# Reading the W86 patch: designing a minibinder against nicotinamide riboside kinase

W86 is the target residue to look at first. This helix tryptophan offers a broad aromatic face, and the greasy side chains of I82, A89, V90 and L134 belong to the same site. Charged residues such as E10, R35, E39 and K42 also line it, so a binder has to cover grease and handle charge together.

The target is nicotinamide riboside kinase from Marinilabiliaceae (possibly one domain of it), an enzyme that phosphorylates nicotinamide riboside on the way to NAD+. Every structure and every binding outcome here was computed; nothing was measured.

Target sequence: MISVVITGPESTGKSVLTQQLAKHFNGFGVKEYARRYVENLKRPYTLHDVEVIAQRQIEEYNIMKAKAGERQLVFFDTFLIITKVWFEAVFQICPQWLHHALKNMHIDMALLCYPDLPWVPDGVRENPDKRAYLYQRYLEELEFYNIPYRIVKGEGEKRTERAINYINKLKFKLH

The starting binder has 63 residues and three helices. Helix 3 does most of the work: A52, Y53 and M56 meet the target's P44, P55 and M56 meet Y45, and F58 and L62 cover the W86 patch. L63, in the loop after it, also reaches W86. Helix 1 faces E39, N40 and K42.

Starting binder sequence: MMTQKDFEDAYQKLLERYRRGGISKSEFMRELARLLEEYEKAGSASPAVLKAYKPMLFAYSLL

Here is the predicted structure of the unmutated complex.
């Protein structure tokens, strides 16, 4: 399995990019689990719910690792890095099993989506500083776990083309 | 004026509108922030309810 993680702050187009890359390379796209889990709760989430989400993300990685061929591309929409930042920001902890999973997990590359999409003029979006804060936290975590990464700037087809070029370089390097 | 039940009912209605595609994520998050602010100003707002529901806004902003 050639594992690629798509990460970044909200409203940076992670899900669209993941789907476009999976389609372009005829690879597997692993959909984001956490949002659907939280949206289906009849109550506020707790620490336990975030633990269930992280455990499912690890399980999905392991399923794909066992299923995918050695050269097959697998794209993970939103992954354990975002969930670790979630643990720390809300609960001020990181479970040791999550740390060990991130430390021992093989990720060939992360694509970090830069928060440069237009701010909505009507004030519908949250404060841009939160997106910048989350972007920096994800960058720090990628560096901490020694996950190779590329920053994906811009929007639309040009952004997708840049991401495709990074994946092609990765495939050539691993060949 | 807003009771805990009034807040929780309003939250569930807002969430259902979002889940069925009746409002965008940006609209949902804005309205949730307004709902939390309105409840907090109610004077009888439960600190426990605020502590439980304020992190919901962060989760939606992160995901």
């Amino acid at each position: 399995m050639i594992s690629v993680v798509i990460t970044g702050p909200e409203s940076t187009g992670k899900s669209v990019l993941t789907q476009q890359l999976a389609k372009h390379f005829n690879g597997f796209g692993v959909k984001e689990y956490a949002r659907r889990y939280v949206e289906n709760l009849k109550r506020p989430y707790t620490l336990h719910d975030v633990e269930v989400i992280a455990q499912r993300q690890i399980e999905e990685y392991n399923i794909m690792k066992a299923k995918a061929g050695e050269r097959q591309l697998v794209f993970f929409d939103t992954f354990l890095i975002i969930t670790k930042v979630w643990f720390e920001a809300v609960f001020q902890i990181c479970p040791q099993w999550l740390h060990h999973a991130l430390k021992n997990m093989h990720i060939d590359m992360a694509l970090l989506c830069y928060p440069d999409l237009p701010w909505v003029p009507d004030g519908v979006r949250e404060n841009p500083d939160k997106r910048a804060y989350l972007y920096q936290r994800y960058l720090e975590e990628l560096e901490f776990y020694n996950i190779p990464y590329r920053i994906v700037k811009g929007e639309g087809e040009k952004r997708t083309e840049r991401a495709i070029n990074y994946i092609n370089k990765l495939k050539f390097k691993l060949h | 004026m807003m009771t805990q039940k009034d807040f929780e009912d309003a939250y569930q209605k807002l969430l259902e509108r979002y889940r069925r595609g009746g409002i965008s994520k940006s609209e949902f998050m804005r309205e949730l922030a307004r709902l939390l602010e309105e409840y907090e100003k109610a004077g009888s707002a439960s600190p426990a309810v605020l502590k439980a529901y304020k992190p919901m806004l962060f989760a939606y902003s992160l995901l």

Each trial mutated the parent sequence, meaning the best design so far. Mutations were carried forward only if the set was predicted to bind better.

## 1. R19K and A33L

Binder R19, on helix 1, lay against the target's E39, hydrogen-bonded to N40 and sat uncomfortably near the like-charged K42. A33, on helix 2, had no steady contact.

Our calculations indicated that R19K plus A33L favored complex formation with the target, so both entered the parent sequence. K19 kept its E39 and N40 contacts, and its side chain added a hydrogen bond to E39's backbone. L33 still touched nothing. Q12 lost a bond to K42's backbone, and Y18 lost its packing on E39. Relief of the repulsion near K42 may have helped, but the two mutations were not separated.

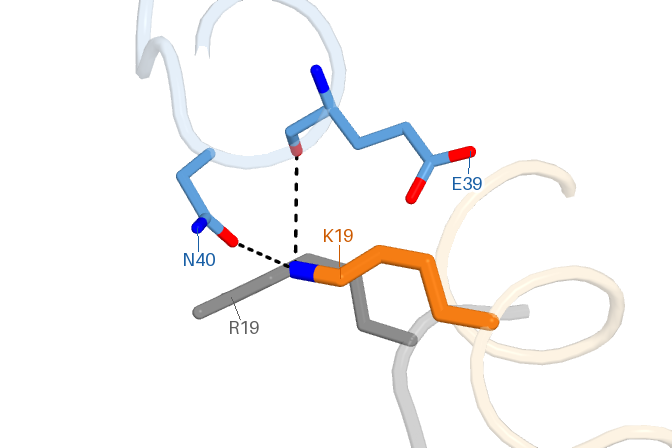
R19K with target residues E39 and N40; the old side chain is gray, the new one orange and the target's residues blue. Only one of the repeated predictions is pictured each time, with dashes for its possible hydrogen bonds; the text goes by what most predictions agree on, which may be fewer bonds.

## 2. M1N, P55N and M56Q

M1, in the N-terminal loop, had no steady contact. On helix 3, P55 touched Y45 and V90 and made a backbone hydrogen bond to Y45, while M56 covered P44 and Y45.

Predicted outcome for M1N, P55N and M56Q: binder likely tighter than the parent sequence. All three were carried forward. N55 kept every contact of P55. Q56 still covered P44 and Y45, and its side chain gained a hydrogen bond to Y45's backbone. F58 lost L134. Glutamine's polar end probably suits that exposed backbone, though no trial isolated it.

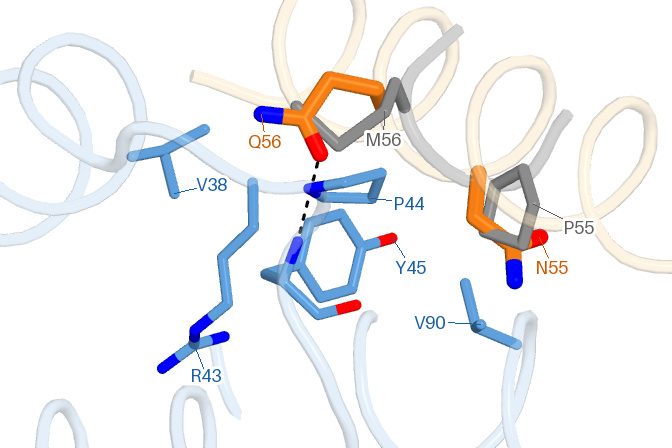
P55N and M56Q with target residues V38, R43, P44, Y45 and V90.

## 3. K41R, Y60F and S61Y

K41, on helix 2, touched nothing steadily. On helix 3, Y60 rested on V38, and S61 made only light contact with E10, K130 and L134.

Next to the parent sequence, this triple variant was predicted to bind the target equally well, so the parent stayed unchanged. R41 made no contact. F60 shifted to E39, while Y61 lay on K130 and formed a backbone-to-backbone bond with E10. F58 came off W86, which may have offset what the larger Y61 gained.

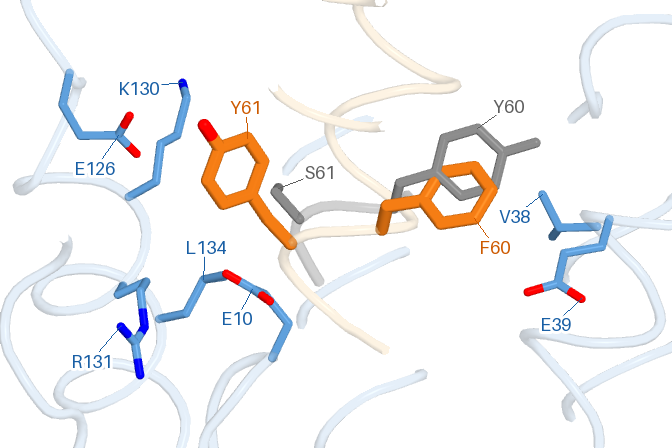
Y60F and S61Y with target residues E10, V38, E39, E126, K130, R131 and L134.

## 4. D6E and S61Y

D6, on helix 1, had no steady contact, and S61 was the same lightly placed serine.

Our calculations indicated that D6E with S61Y was neutral toward complex formation with the target. E6 stayed idle. Y61 met N127 and K130, hydrogen-bonded to N127 and paired backbone-to-backbone with E10. F58 regained L134 but left W86, and L63 gained a backbone bond to R35. Again, new contacts at the edge may have been cancelled by the loss at W86.

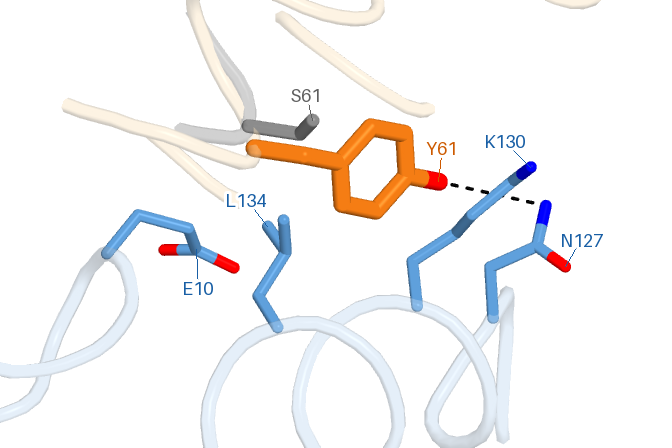
S61Y with target residues E10, N127, K130 and L134.

## 5. R30Q, A59T and L62A

R30, on helix 2, lay along R125. On helix 3, A59 fitted against Y45 and W86, and L62 filled the space by I82, W86, L134 and Y138.

Predicted outcome for R30Q, A59T and L62A: binder likely far looser than the parent sequence. Q30 moved to P128, and T59 kept both its neighbors. A62 only grazed the pocket and no longer reached W86. K25 gained a salt bridge to E10, but Q56 lost its bond to Y45's backbone, Y60 left V38 and L63 left R35. The lost greasy volume at 62 is a plausible cause, not an isolated one.

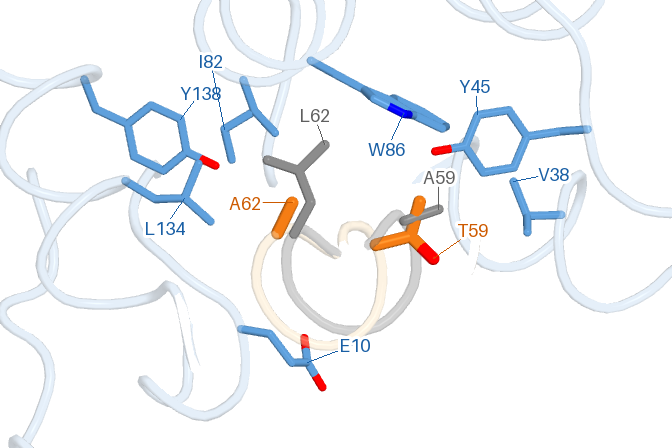
A59T and L62A with target residues E10, V38, Y45, I82, W86, L134 and Y138.

## 6. K19L and R30K

K19 lay on E39 and hydrogen-bonded to N40; R30 lay along R125.

Next to the parent sequence, the K19L and R30K variant was predicted to bind the target equally well. L19 stayed on E39 but, being nonpolar, lost the N40 bond. K30 only brushed D122. L63 gained a backbone bond to R35, which may have made up some of the difference.

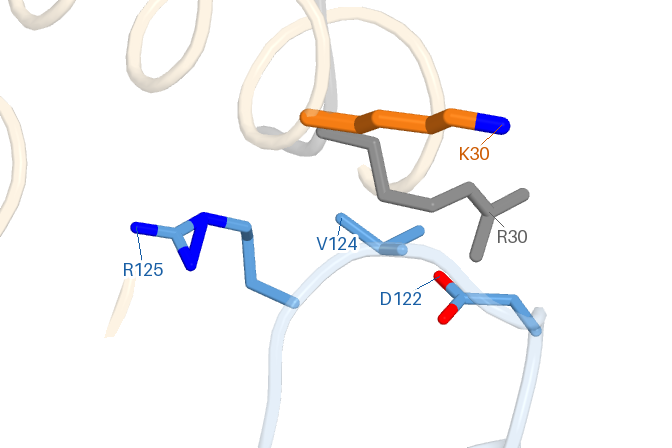
R30K with target residues D122, V124 and R125.

## 7. M29R and R34W

Both sit on helix 2. M29 had no steady contact, and R34 was near the like-charged R125.

Our calculations indicated that M29R plus R34W was neutral toward complex formation with the target. R29 formed a salt bridge with E10, as opposite charges should. W34 found no partner. A surface salt bridge often adds little, because both charges must give up water to form it.

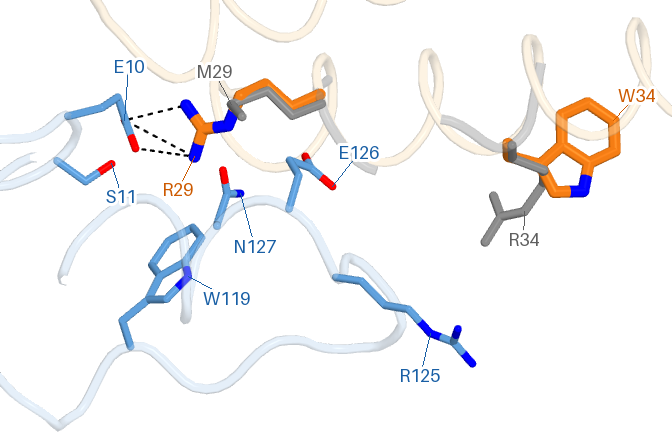
M29R and R34W with target residues E10, S11, W119, R125, E126 and N127.

## 8. Q12K and K25L

Q12, on helix 1, grazed L41 and K42. K25, on helix 2, sat near the like-charged R35.

Predicted outcome for Q12K and K25L: binder likely on par with the parent sequence. K12 lost its contact, while L25 lightly touched E10, S11 and R35. M29 met E10, F58 regained L134, and L63 gained a backbone bond to K14. Easing the charge clash at 25 may have been balanced by placing a lysine near K42.

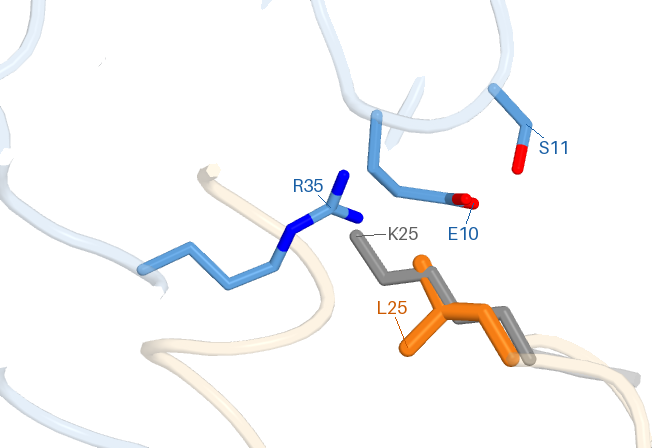
K25L with target residues E10, S11 and R35.

## 9. S26D, Y60W and S61Y

S26, on helix 2, grazed E126. Y60 rested on V38, and S61 made its usual light contacts.

Next to the parent sequence, this triple variant was predicted to bind the target worse. D26 ended up near E10, acid facing acid. W60 covered V38 and E39, and Y61 again met K130 and E10. L63 gained V38 and a backbone bond to R35, but N55 came off Y45 and F58 off W86. The repulsion at D26 may have contributed.

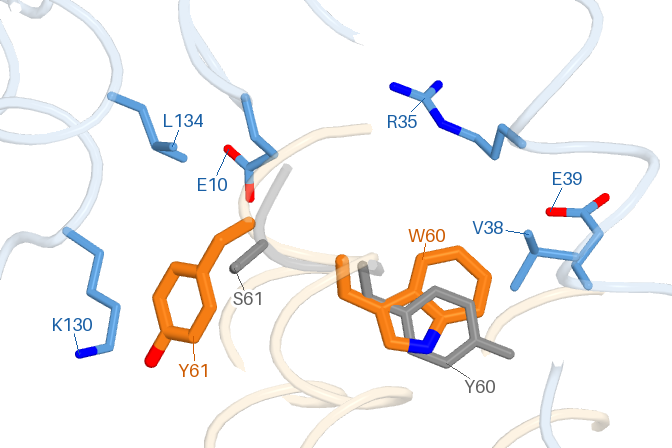
Y60W and S61Y with target residues E10, R35, V38, E39, K130 and L134.

## 10. S26R and N55L

S26 grazed E126. N55 touched Y45 and V90 and held its backbone bond to Y45.

Our calculations indicated that S26R with N55L disfavored complex formation with the target. R26 touched nothing steadily, yet L55 kept every contact of N55. F58 left W86, but that also happened in neutral trials, so the contacts don't explain this result.

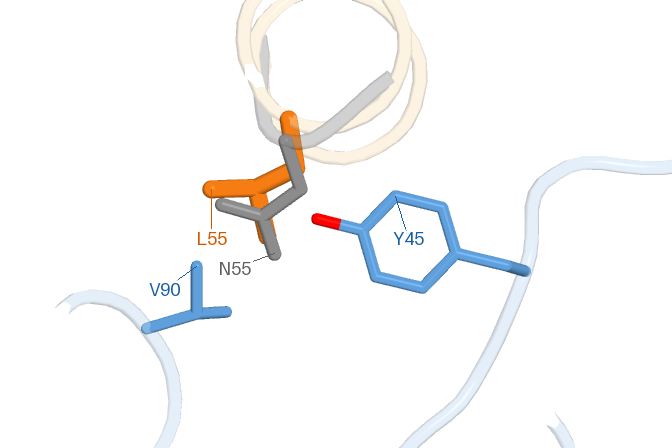
N55L with target residues Y45 and V90.

## 11. Y18I and K25E

Y18, on helix 1, lay on E39, and K25 was near R35.

Predicted outcome for Y18I and K25E: binder likely looser than the parent sequence. I18 hardly reached E39, and E25 sat near the like-charged E10. F58 gained L134, Y60 gained E39, and S61 formed a backbone pair with E10, none of it enough. An acid facing E10 is a likely penalty, though the smaller I18 could share the blame.

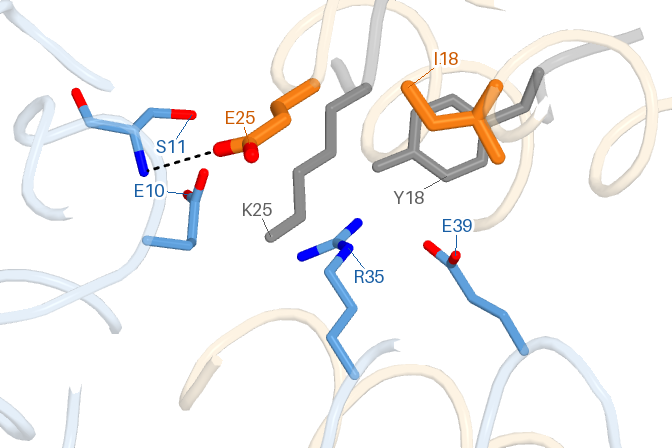
Y18I and K25E with target residues E10, S11, R35 and E39.

## 12. K25H, M29Q and S61Y

K25 was near R35, M29 was idle, and S61 was in light contact.

Next to the parent sequence, this triple variant was predicted to bind the target equally well. H25 rested on E10 and R35, Q29 grazed E10, and Y61 lay on K130. L63 gained a backbone bond to R35, but F58 left W86. Histidine, less positively charged than lysine, may sit more easily by R35.

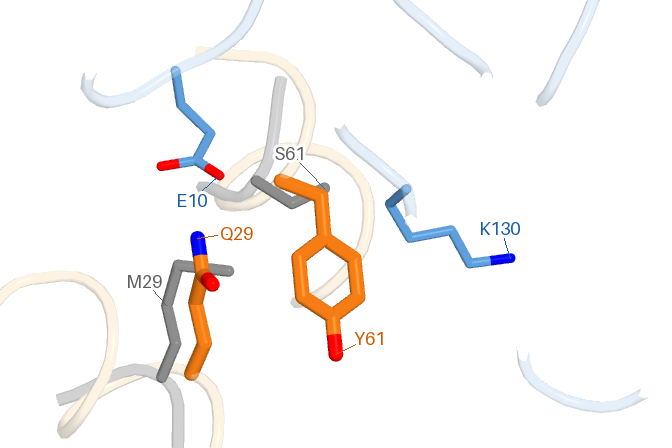
M29Q and S61Y with target residues E10 and K130.

## 13. L15R, Y18W and L63N

On helix 1, L15 grazed E39 and Y18 lay on it. L63 covered A34, R35 and W86.

Our calculations indicated that L15R, Y18W and L63N together disfavored complex formation with the target. R15's side chain hydrogen-bonded to the backbones of E39, N40 and L41 and lay on K42. W18 stayed on E39. Q12 and K19 gained backbone-directed bonds too, and K25 a salt bridge to E39. But N63 lost W86, and Q56 lost Y45. A polar side chain at 63 probably suits the tryptophan poorly.

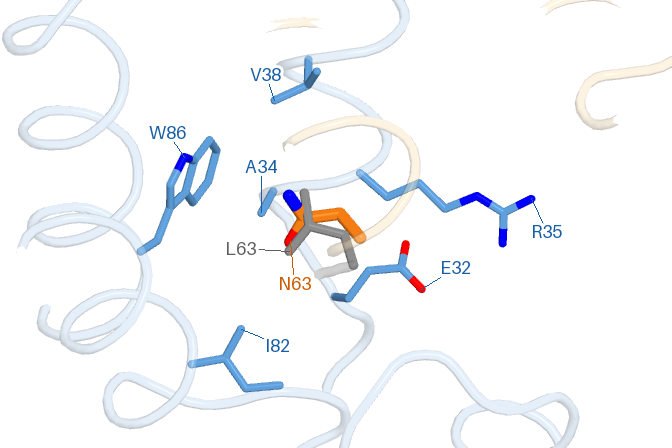
L63N with target residues E32, A34, R35, V38, I82 and W86.

## 14. R30K and L63R

R30 lay along R125, and L63 covered A34, R35 and W86.

Predicted outcome for R30K and L63R: binder likely looser than the parent sequence. K30 lost its contact. R63 made a salt bridge to E32, a side-chain bond to A34's backbone and a backbone bond to K14, but gave up W86. Since R30K was neutral beside K19L, suspicion falls on trading grease for charge at 63.

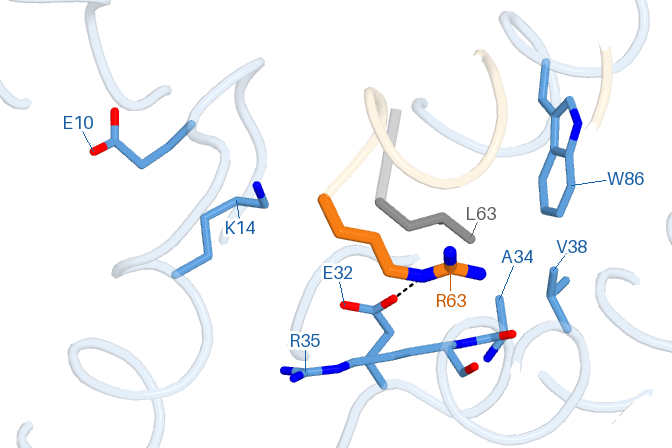
L63R with target residues E10, K14, E32, A34, R35, V38 and W86.

## 15. Q56F and A59Y

Q56 covered P44 and Y45 and bonded to Y45's backbone. A59 fitted against Y45 and W86.

Next to the parent sequence, the Q56F and A59Y variant was predicted to bind the target far worse. F56 touched V38, R43, P44 and Y45 but lost the hydrogen bond. Y59 reached V38, E39, Y45 and W86, and bonded to E39. K25, M29 and F58 gained contacts, while K19 lost N40, Y60 lost V38 and L63 lost W86. Two bulky rings may have displaced their neighbors.

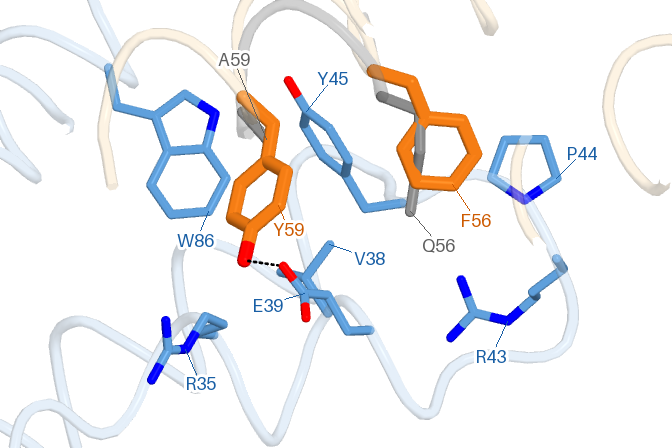
Q56F and A59Y with target residues R35, V38, E39, R43, P44, Y45 and W86.

## 16. Q12R, S26V and F58L

Q12 grazed L41 and K42, and S26 grazed E126. F58 covered W86, A89, V90 and K130.

Our calculations indicated that Q12R, S26V and F58L together disfavored complex formation with the target. R12 grazed K42 and V26 grazed S11. L58 kept only V90. Leucine is smaller and has no ring, which probably left W86 poorly covered.

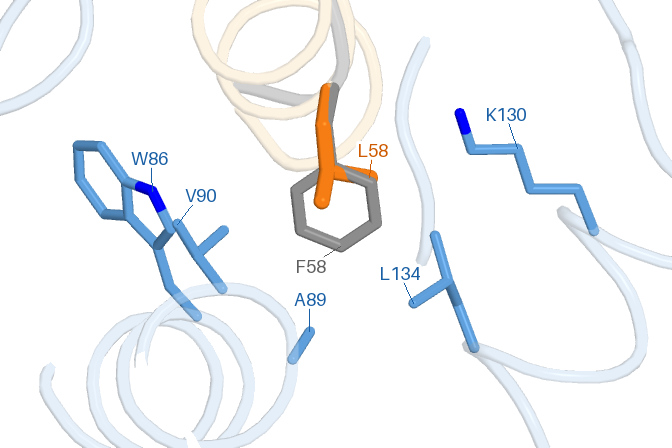
F58L with target residues W86, A89, V90, K130 and L134.

## 17. R34N, S61M and L63F

R34 was near R125, S61 made light contacts, and L63 covered A34, R35 and W86.

Predicted outcome for R34N, S61M and L63F: binder likely on par with the parent sequence. N34 touched nothing. M61 lay on K130 and paired backbone-to-backbone with E10. F63 kept all of L63's contacts and added E32, T78 and I82. Phenylalanine is also greasy, which may be why position 63 tolerated it.

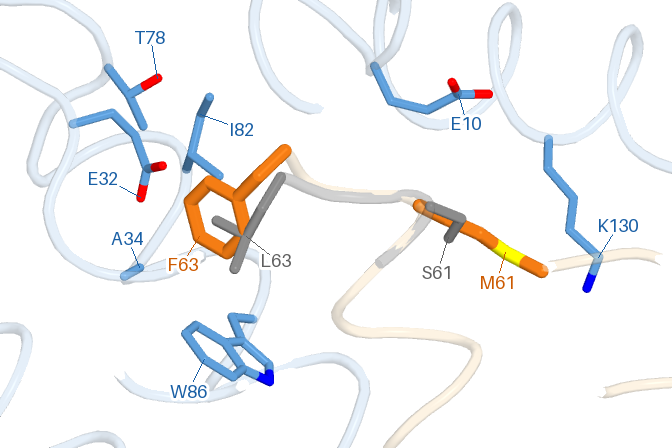
S61M and L63F with target residues E10, E32, A34, T78, I82, W86 and K130.

## 18. K19L and A59E

K19 lay on E39 and bonded to N40, and A59 fitted against Y45 and W86.

Next to the parent sequence, the K19L and A59E variant was predicted to bind the target far worse. L19 kept E39 but lost N40. E59 touched V38, Y45 and W86, and K25 gained a salt bridge to E10, yet F58 left W86 and Y60 left V38. K19L was neutral beside R30K, so the likelier problem is a charged acid against an aromatic surface.

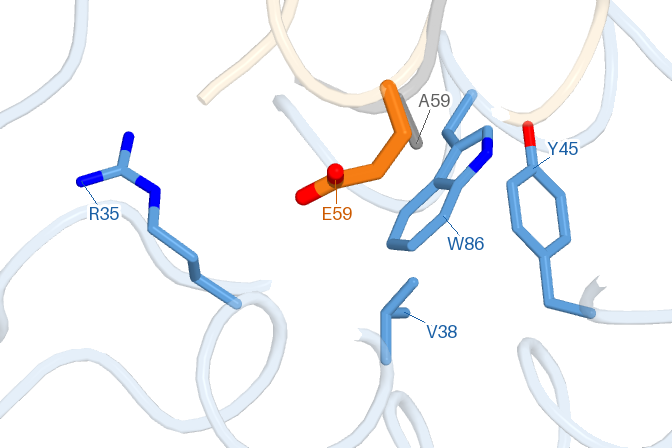
A59E with target residues R35, V38, Y45 and W86.

## The best design

The overall best was the parent sequence set in trial 2, carrying M1N, R19K, A33L, P55N and M56Q. It was predicted to bind far better than the starting design.

Final binder sequence: NMTQKDFEDAYQKLLERYKRGGISKSEFMRELLRLLEEYEKAGSASPAVLKAYKNQLFAYSLL

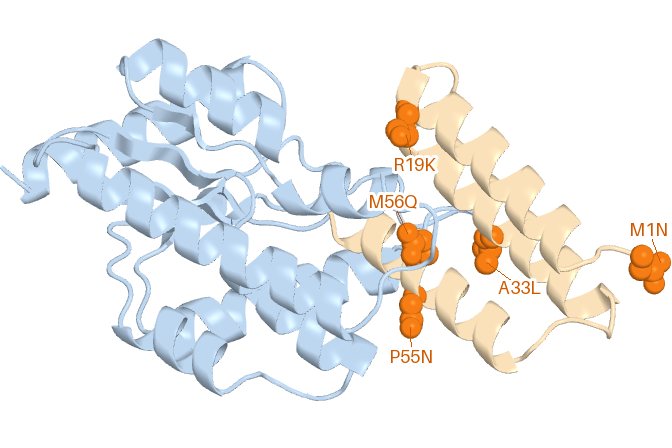
The whole final complex, with the target in pale blue, the binder in pale orange and the side chains that differ from the start as orange spheres.

## What this target wants from a binder

The predictions favor a greasy helix 3 and following loop against W86. Keep phenylalanine at 58 and leucine at 62; the smaller replacements appeared only in losing sets. Position 63 wants a hydrophobic side chain: phenylalanine was tolerated, while sets with asparagine or arginine lost. Keep alanine at 59, since threonine, tyrosine and glutamate all appeared in sets that fared far worse.

Near P44 and Y45, glutamine at 56 and asparagine at 55 look favorable, though they arrived together. On helix 1, tyrosine at 18 is the safer choice facing E39. Lysine at 19 suits E39 and N40, but leucine was once neutral there, so it may not be essential.

At the rim, avoid acids near E10: sets with aspartate at 26 or glutamate at 25 lost. Serine at 26 is best left alone, as all three replacements sat in losing sets. Position 61 is forgiving, and bigger side chains there brought contacts but no predicted gain. Most of these lessons come from combined mutations, so single-mutation tests would be the natural next step.